Researcher: The target is a bacterial GCN5-related N-acetyltransferase, with this sequence: MMNPNFPITTPRLQIRPVIESDAEFVLALHLSPGWLAYIGDRGVRDLETAKRYIQDGPLRSYAQHGFGLWVVVLEKTGNPIGLCGLLKRDYLDAPDLGFAFLPEFQKMGYGFEAASAVLGYAERELGLERILATTLPHNIASIQLLEKLGFRFRSNLKLEKEASELKLYEKSEG

The starting minibinder is: MISFREAMRRIRRIEEEYGEEAKAILQELRDPLLQYHIIFGDFDMTPEQFDEFVREYIERKRRQ

Modelled complex:
């Protein structure tokens, strides 16, 4: 029996837990522009490593926290188009919103639609009062999306001396 | 898996092994690795695999 809370539905999307058969999609997402050019193909680079990522990432997170990155499926086609969900980081004091979409599905409002639904689920079903988000300072699209979702800039966050500072955003119930 | 912080520690150690020439090369990796981390989480690599990736990146850039 599937989790009765899923799928989370929106006008164009369904959002559901990642399953092992999503490995081809997960692989495609990790190979999309930007990742391969900088980090090479050491991470998720074939179906076996995509399956490991699914087990060690999202599925483990669901077991540990009751949340994680979920797959965003386009209702009309049944095809996965992105990931959107919540993460628990050791260095943050509340869960944070994460999302990534295949390039051909960016800038079509899917990110806002999915993230709005995830935030609603987090409040109503998980009882979460605070959600965070981080982004690189030059990622204007992410900043604009977070502001549209009702996040407010909280502070800069420096994880390491030589790395760029992240912008830390917060959305609070209330 | 290794964390973003552990990855940065390993990059710094490898920078010391290679000297000044590697510093600019490896600086190029920090933002892409950070962006990967904030989207996908920790790196699904052993420490040895991560170190090998970094060293191979230096060698590849040197040939360019």

Modeller: Every structure and binding outcome here is a computed prediction, and nothing is measured.

Researcher: The first step is p.Leu34Ile in the binder's second helix, where leucine rests against target Leu136, Ser164 and Leu166. What happens?

Modeller: It ranks about level, so the starting design remains the baseline. Isoleucine keeps the contacts with both target leucines but loses Ser164. Either aliphatic side chain seems to suit this hydrophobic patch.

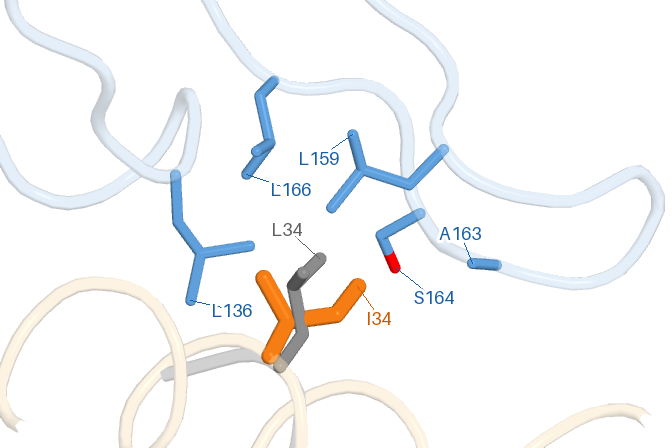
Binder p.Leu34Ile, with the old side chain gray, the new one orange, and target residues including Leu136, Ser164 and Leu166 blue. Here and below, any dashes link polar atoms that lie close in one sampled model; the discussion ignores those that don't recur across predictions.

Researcher: In the same helix, binder Leu29 only grazes target Tyr38. How does p.Leu29His fare?

Modeller: It ranks far worse and is dropped. The binder has no reliable placement. So faint a contact hardly explains that; perhaps the more polar histidine disturbs the binder's own packing.

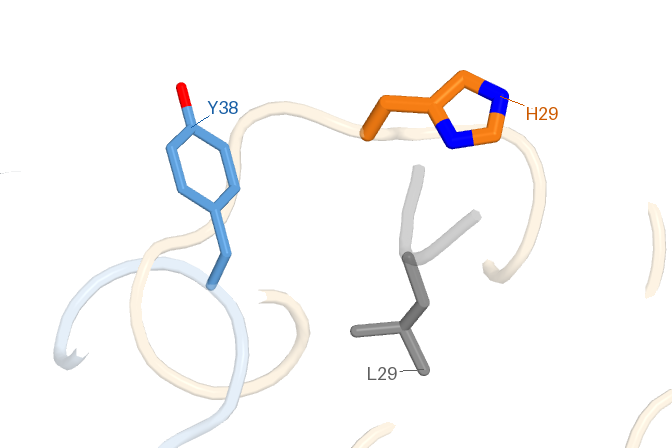
Binder p.Leu29His, overlaid on the baseline pose beside target Tyr38.

Researcher: And p.Leu29Phe, at that same light contact?

Modeller: The prediction is essentially unchanged, and leucine stays. Phenylalanine also just brushes target Tyr38, and its tolerance suggests that hydrophobic character matters more here than exact shape.

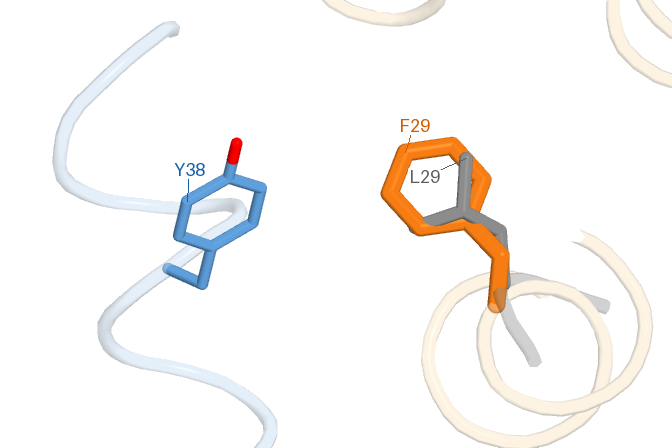
Binder p.Leu29Phe beside target Tyr38.

Researcher: What about p.Leu29Ala, p.Asp31Pro and p.Phe40Gln together in the second helix? Binder Leu29 skims target Tyr38, Asp31 hydrogen-bonds to target Ser164, and Phe40 lies against the target's Leu29, His30 and Trp35.

Modeller: This is a much poorer predicted binder, and none is kept. Its pose is uncertain. Removing hydrophobic bulk and putting proline in a helix could both hurt, but their effects cannot be separated here.

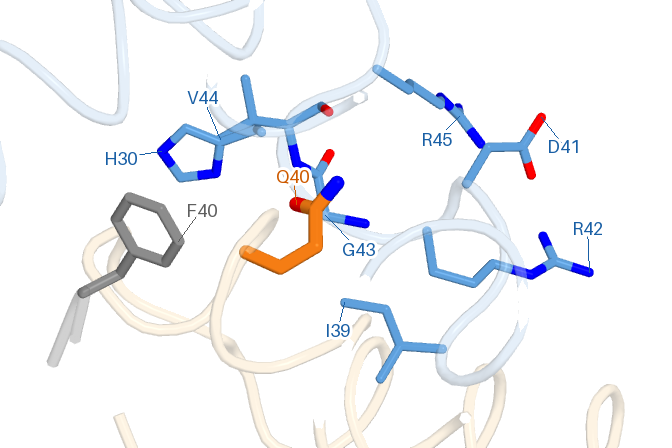
Binder p.Phe40Gln, overlaid on the baseline pose near target His30, Ile39 and Arg42.

Researcher: What does p.Asp31Pro do alone, replacing the partner of target Ser164?

Modeller: It comes out behind, so aspartate stays. No dependable pose emerges. Proline has neither a hydrogen-bonding side chain nor a backbone amide hydrogen, so it may cost both the serine contact and local helix stability.

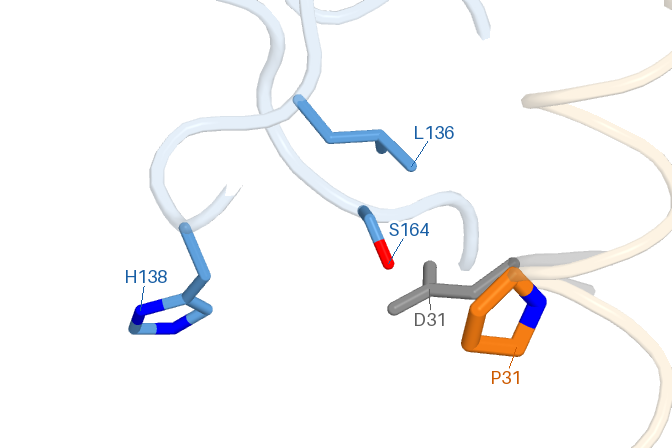
Binder p.Asp31Pro with target Leu136, His138 and Ser164.

Researcher: Binder Gln49, in the third helix, has no consistent target contact. What comes of p.Gln49Glu?

Modeller: It ranks better and becomes the baseline. Glu49 forms a salt bridge with target Arg52, and that charge pairing is the likely benefit. Elsewhere, binder Asp31 gains a hydrogen bond to the backbone of target Ser164, while binder Asp44 bonds through its backbone to target Arg52 and presses against target Asp56.

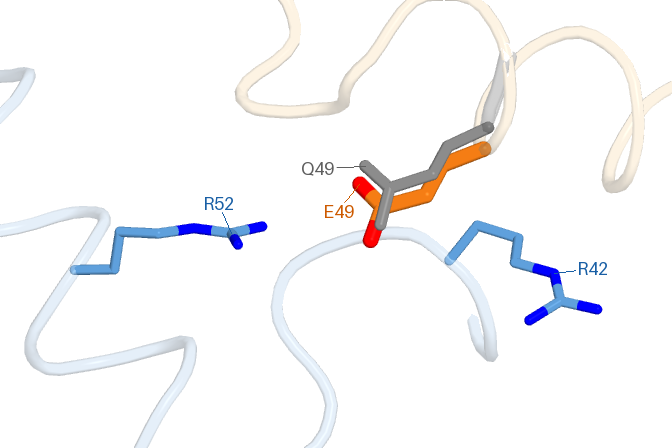
Binder p.Gln49Glu with target Arg42 and Arg52.

Researcher: The next step combines p.Met8Asn, p.Leu34Trp and p.Phe53Gln, one in each helix. Binder Met8 touches target Glu160; Leu34 meets target Leu136, Ser164 and Leu166; and Phe53 covers target Tyr38, Ile39 and Arg42.

Modeller: It falls far behind in the prediction and is discarded. The new contacts cannot be read with confidence. Tryptophan may crowd the leucine patch, and the polar replacements may weaken packing, but no single one can be blamed.

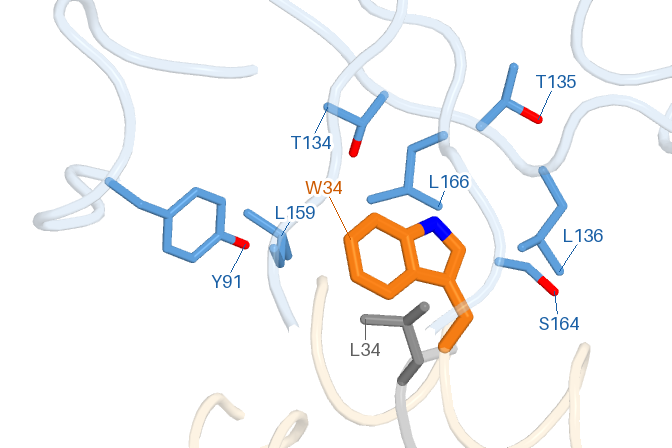
Binder p.Leu34Trp among target residues including Leu136, Ser164 and Leu166.

Researcher: In the current baseline, binder Leu29 sits against target Tyr38. What about p.Leu29Arg?

Modeller: That ranks far worse, so leucine remains. The binder cannot be placed reliably. With histidine also costly and phenylalanine tolerated, this position appears to need a nonpolar side chain.

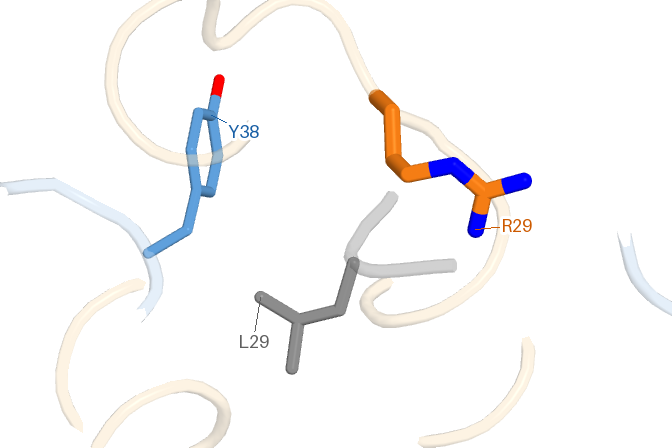
Binder p.Leu29Arg, overlaid on the baseline pose beside target Tyr38.

Researcher: Now take p.Leu34Arg with p.Glu49Gln and p.Glu52Asn. Binder Leu34 occupies the target's leucine patch, while third-helix Glu49 and Glu52 form salt bridges with target Arg52 and Arg42, respectively.

Modeller: The result is a far poorer predicted binder, and the baseline holds. There is no trustworthy pose. Plausibly, a charge suits the hydrophobic patch badly and the target arginines miss their acidic partners, though each replacement's share is unknown.

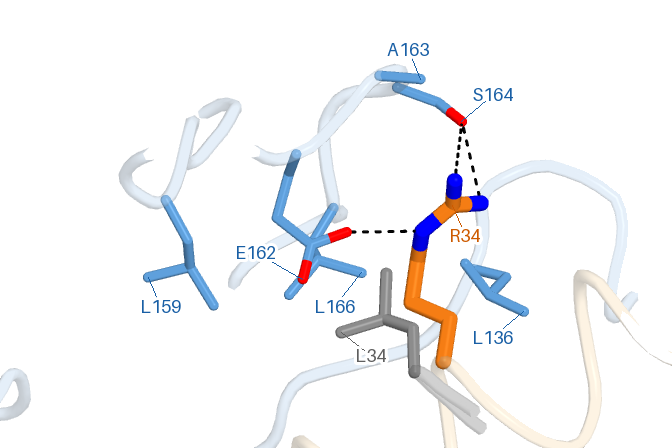
Binder p.Leu34Arg near target Leu136, Leu159, Ser164 and Leu166.

Researcher: How do p.Phe4Tyr, p.Arg30Lys and p.Phe40Ala do together? The binder's first-helix Phe4 contacts target Leu159, Glu160 and Ala163. In its second helix, Arg30 leans on target Glu162, and Phe40 nestles among target Leu29, His30, Trp35 and Tyr53.

Modeller: They come out behind and are not retained. Tyr4 keeps the same neighbours and Lys30 makes a salt bridge with target Glu162, but Ala40 scarcely reaches target Trp35 and Tyr53. Binder Arg12 and Gln27 also lose their bonds to target Glu162. Emptying the aromatic pocket is a plausible cause, although this step does not isolate it.

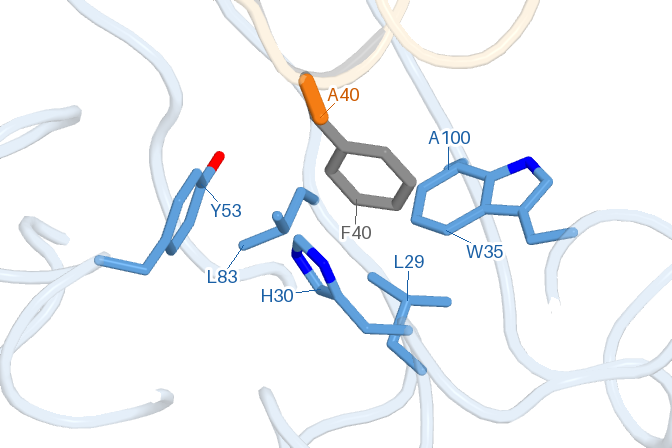
Binder p.Phe40Ala with target Leu29, His30, Trp35 and Tyr53.

Researcher: Binder His37, in the second helix, hydrogen-bonds through its backbone to target Arg89, and both bonds to and rests on target Tyr91. What does p.His37Glu give?

Modeller: It ranks worse, so histidine stays. Glutamate makes a salt bridge with target Arg89, but the earlier hydrogen bonds and Tyr91 packing disappear, and the pose shifts. The charge pair apparently cannot substitute for the ring's fit.

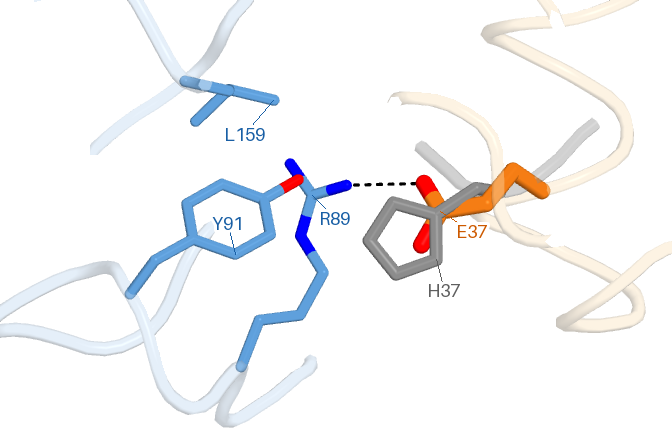
Binder p.His37Glu with target Arg89, Tyr91 and Leu159.

Researcher: And p.Met8Phe, where the binder's first helix touches target Glu160?

Modeller: It comes out roughly even, leaving methionine in place. The ring extends over target Glu160, Glu162 and Ala163, but binder Met1, Gln27 and Asp31 lose interactions elsewhere. Those changes may offset each other.

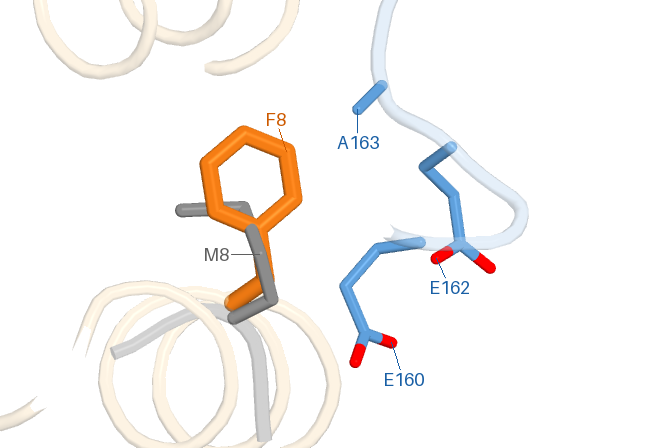
Binder p.Met8Phe with target Glu160, Glu162 and Ala163.

Researcher: Binder Asp44, in a loop, has a salt bridge and a backbone hydrogen bond to target Arg52, and lies against the similarly charged target Asp56. How does p.Asp44Pro fare?

Modeller: It is a better predicted binder and becomes the baseline. Proline settles against target Val44 and Tyr53, and binder Phe40 now reaches target Leu83, although some first-helix contacts go. Relief of charge repulsion, new nonpolar packing and a stiffer loop may outweigh the lost salt bridge.

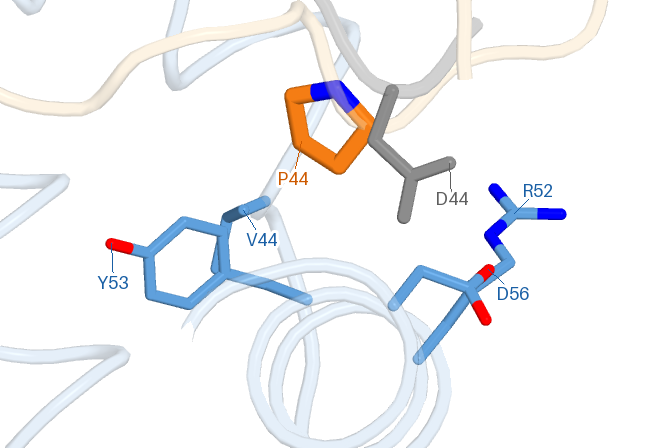
Binder p.Asp44Pro with target Val44, Arg52, Tyr53 and Asp56.

Researcher: What about p.Pro32Tyr? That second-helix proline rests on target Tyr38.

Modeller: The ranking hardly moves, and proline is kept. Tyrosine gives up that contact and only skims target Pro33, Gly34 and Trp35, so its larger ring seems to find no snug site.

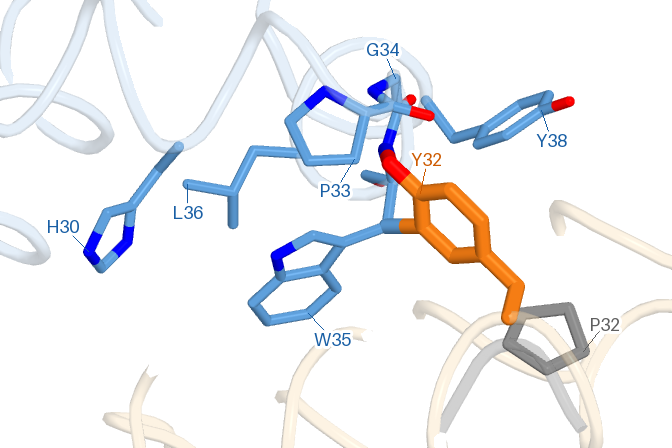
Binder p.Pro32Tyr near target Pro33, Gly34, Trp35 and Tyr38.

Researcher: In the third helix, binder Glu56 forms a salt bridge with target Arg42. What follows from p.Glu56Tyr?

Modeller: It comes out neither ahead nor behind, so the baseline stands. Tyrosine makes only glancing contact with target Arg42, while binder Arg12 gains a salt bridge to target Glu162. The original bridge may be dispensable, or shifts elsewhere may compensate.

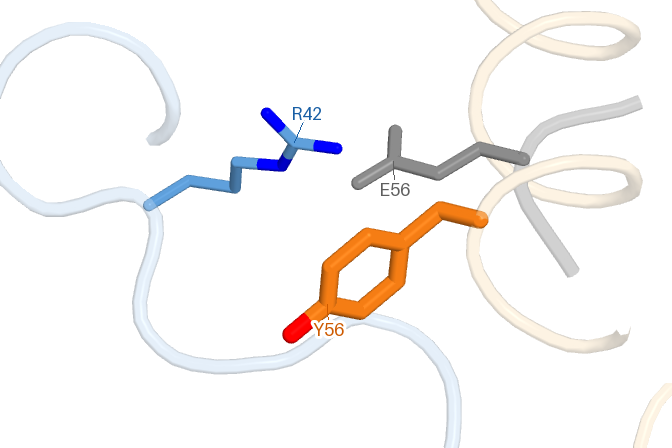
Binder p.Glu56Tyr beside target Arg42.

Researcher: Consider p.Asp31Glu, p.Met45Leu and p.Arg60Phe together. Binder Asp31 hydrogen-bonds to target Ser164, Met45 in the loop touches target Gly43, and Arg60 in the third helix just reaches target Asp41.

Modeller: This combination comes out ahead in the prediction, and all three are kept. Glu31 hydrogen-bonds to target His138 and Ser164 and lies against target Leu136 and His138. Leu45 and Phe60 merely brush target Arg52 and Tyr38, respectively. Binder Arg5 and Arg12 gain salt bridges to target Glu160 and Glu162, while some packing on target Trp35 is lost. Glutamate's longer reach may help, but no replacement can be credited alone.

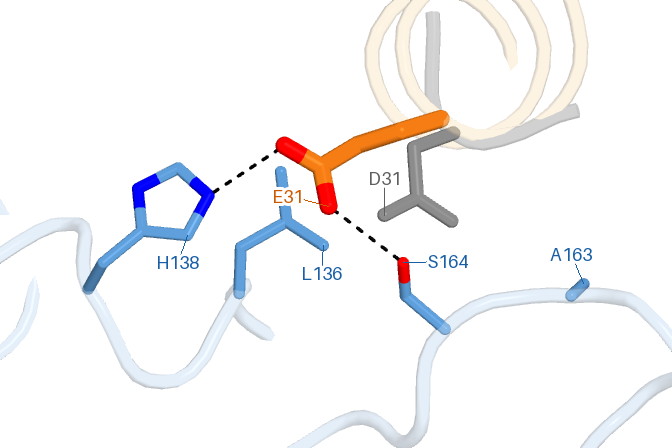
Binder p.Asp31Glu with target Leu136, His138, Ala163 and Ser164.

Researcher: Which design ranks best overall?

Modeller: The one carrying p.Asp31Glu, p.Asp44Pro, p.Met45Leu, p.Gln49Glu and p.Arg60Phe. It ranks far better than the start, and its interface is predicted with confidence. Its sequence is: MISFREAMRRIRRIEEEYGEEAKAILQELREPLLQYHIIFGDFPLTPEEFDEFVREYIEFKRRQ

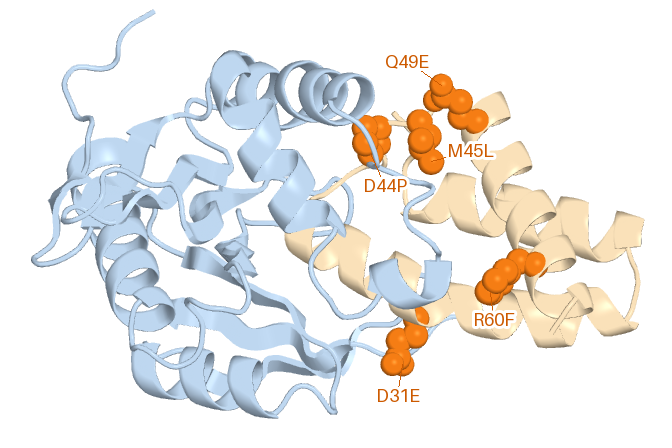
The whole final complex, with the target pale blue, the binder pale orange, and side chains that differ from the start as orange spheres.

Researcher: So what does this target want from a binder?

Modeller: The predictions favor an interface centred on the binder's second helix. That means leucine or isoleucine at 34 for the patch around target Leu166, histidine at 37 for target Arg89 and Tyr91, and a hydrogen-bonding acid at 31 near target Ser164 and His138. An aromatic ring at 40 appears useful against target Leu29, His30 and Tyr53, though that evidence comes from combined replacements. Binder Tyr36 and Ile38 also contact the target, but no step varies them.

Around this core, the predictions favor glutamate at 49 facing target Arg52, and proline at 44 over an acid beside target Asp56. The first helix offers Phe4 to target Leu159 and arginines to target Glu160 and Glu162.

They disfavor histidine or arginine at binder position 29, which seems to need a hydrophobic residue despite its modest contact, along with proline at 31 and glutamate at 37. Tryptophan or arginine at 34, and small or polar residues at 40, are suspect on less direct evidence. New aromatic rings at 8, 32 or 56 bring no predicted gain.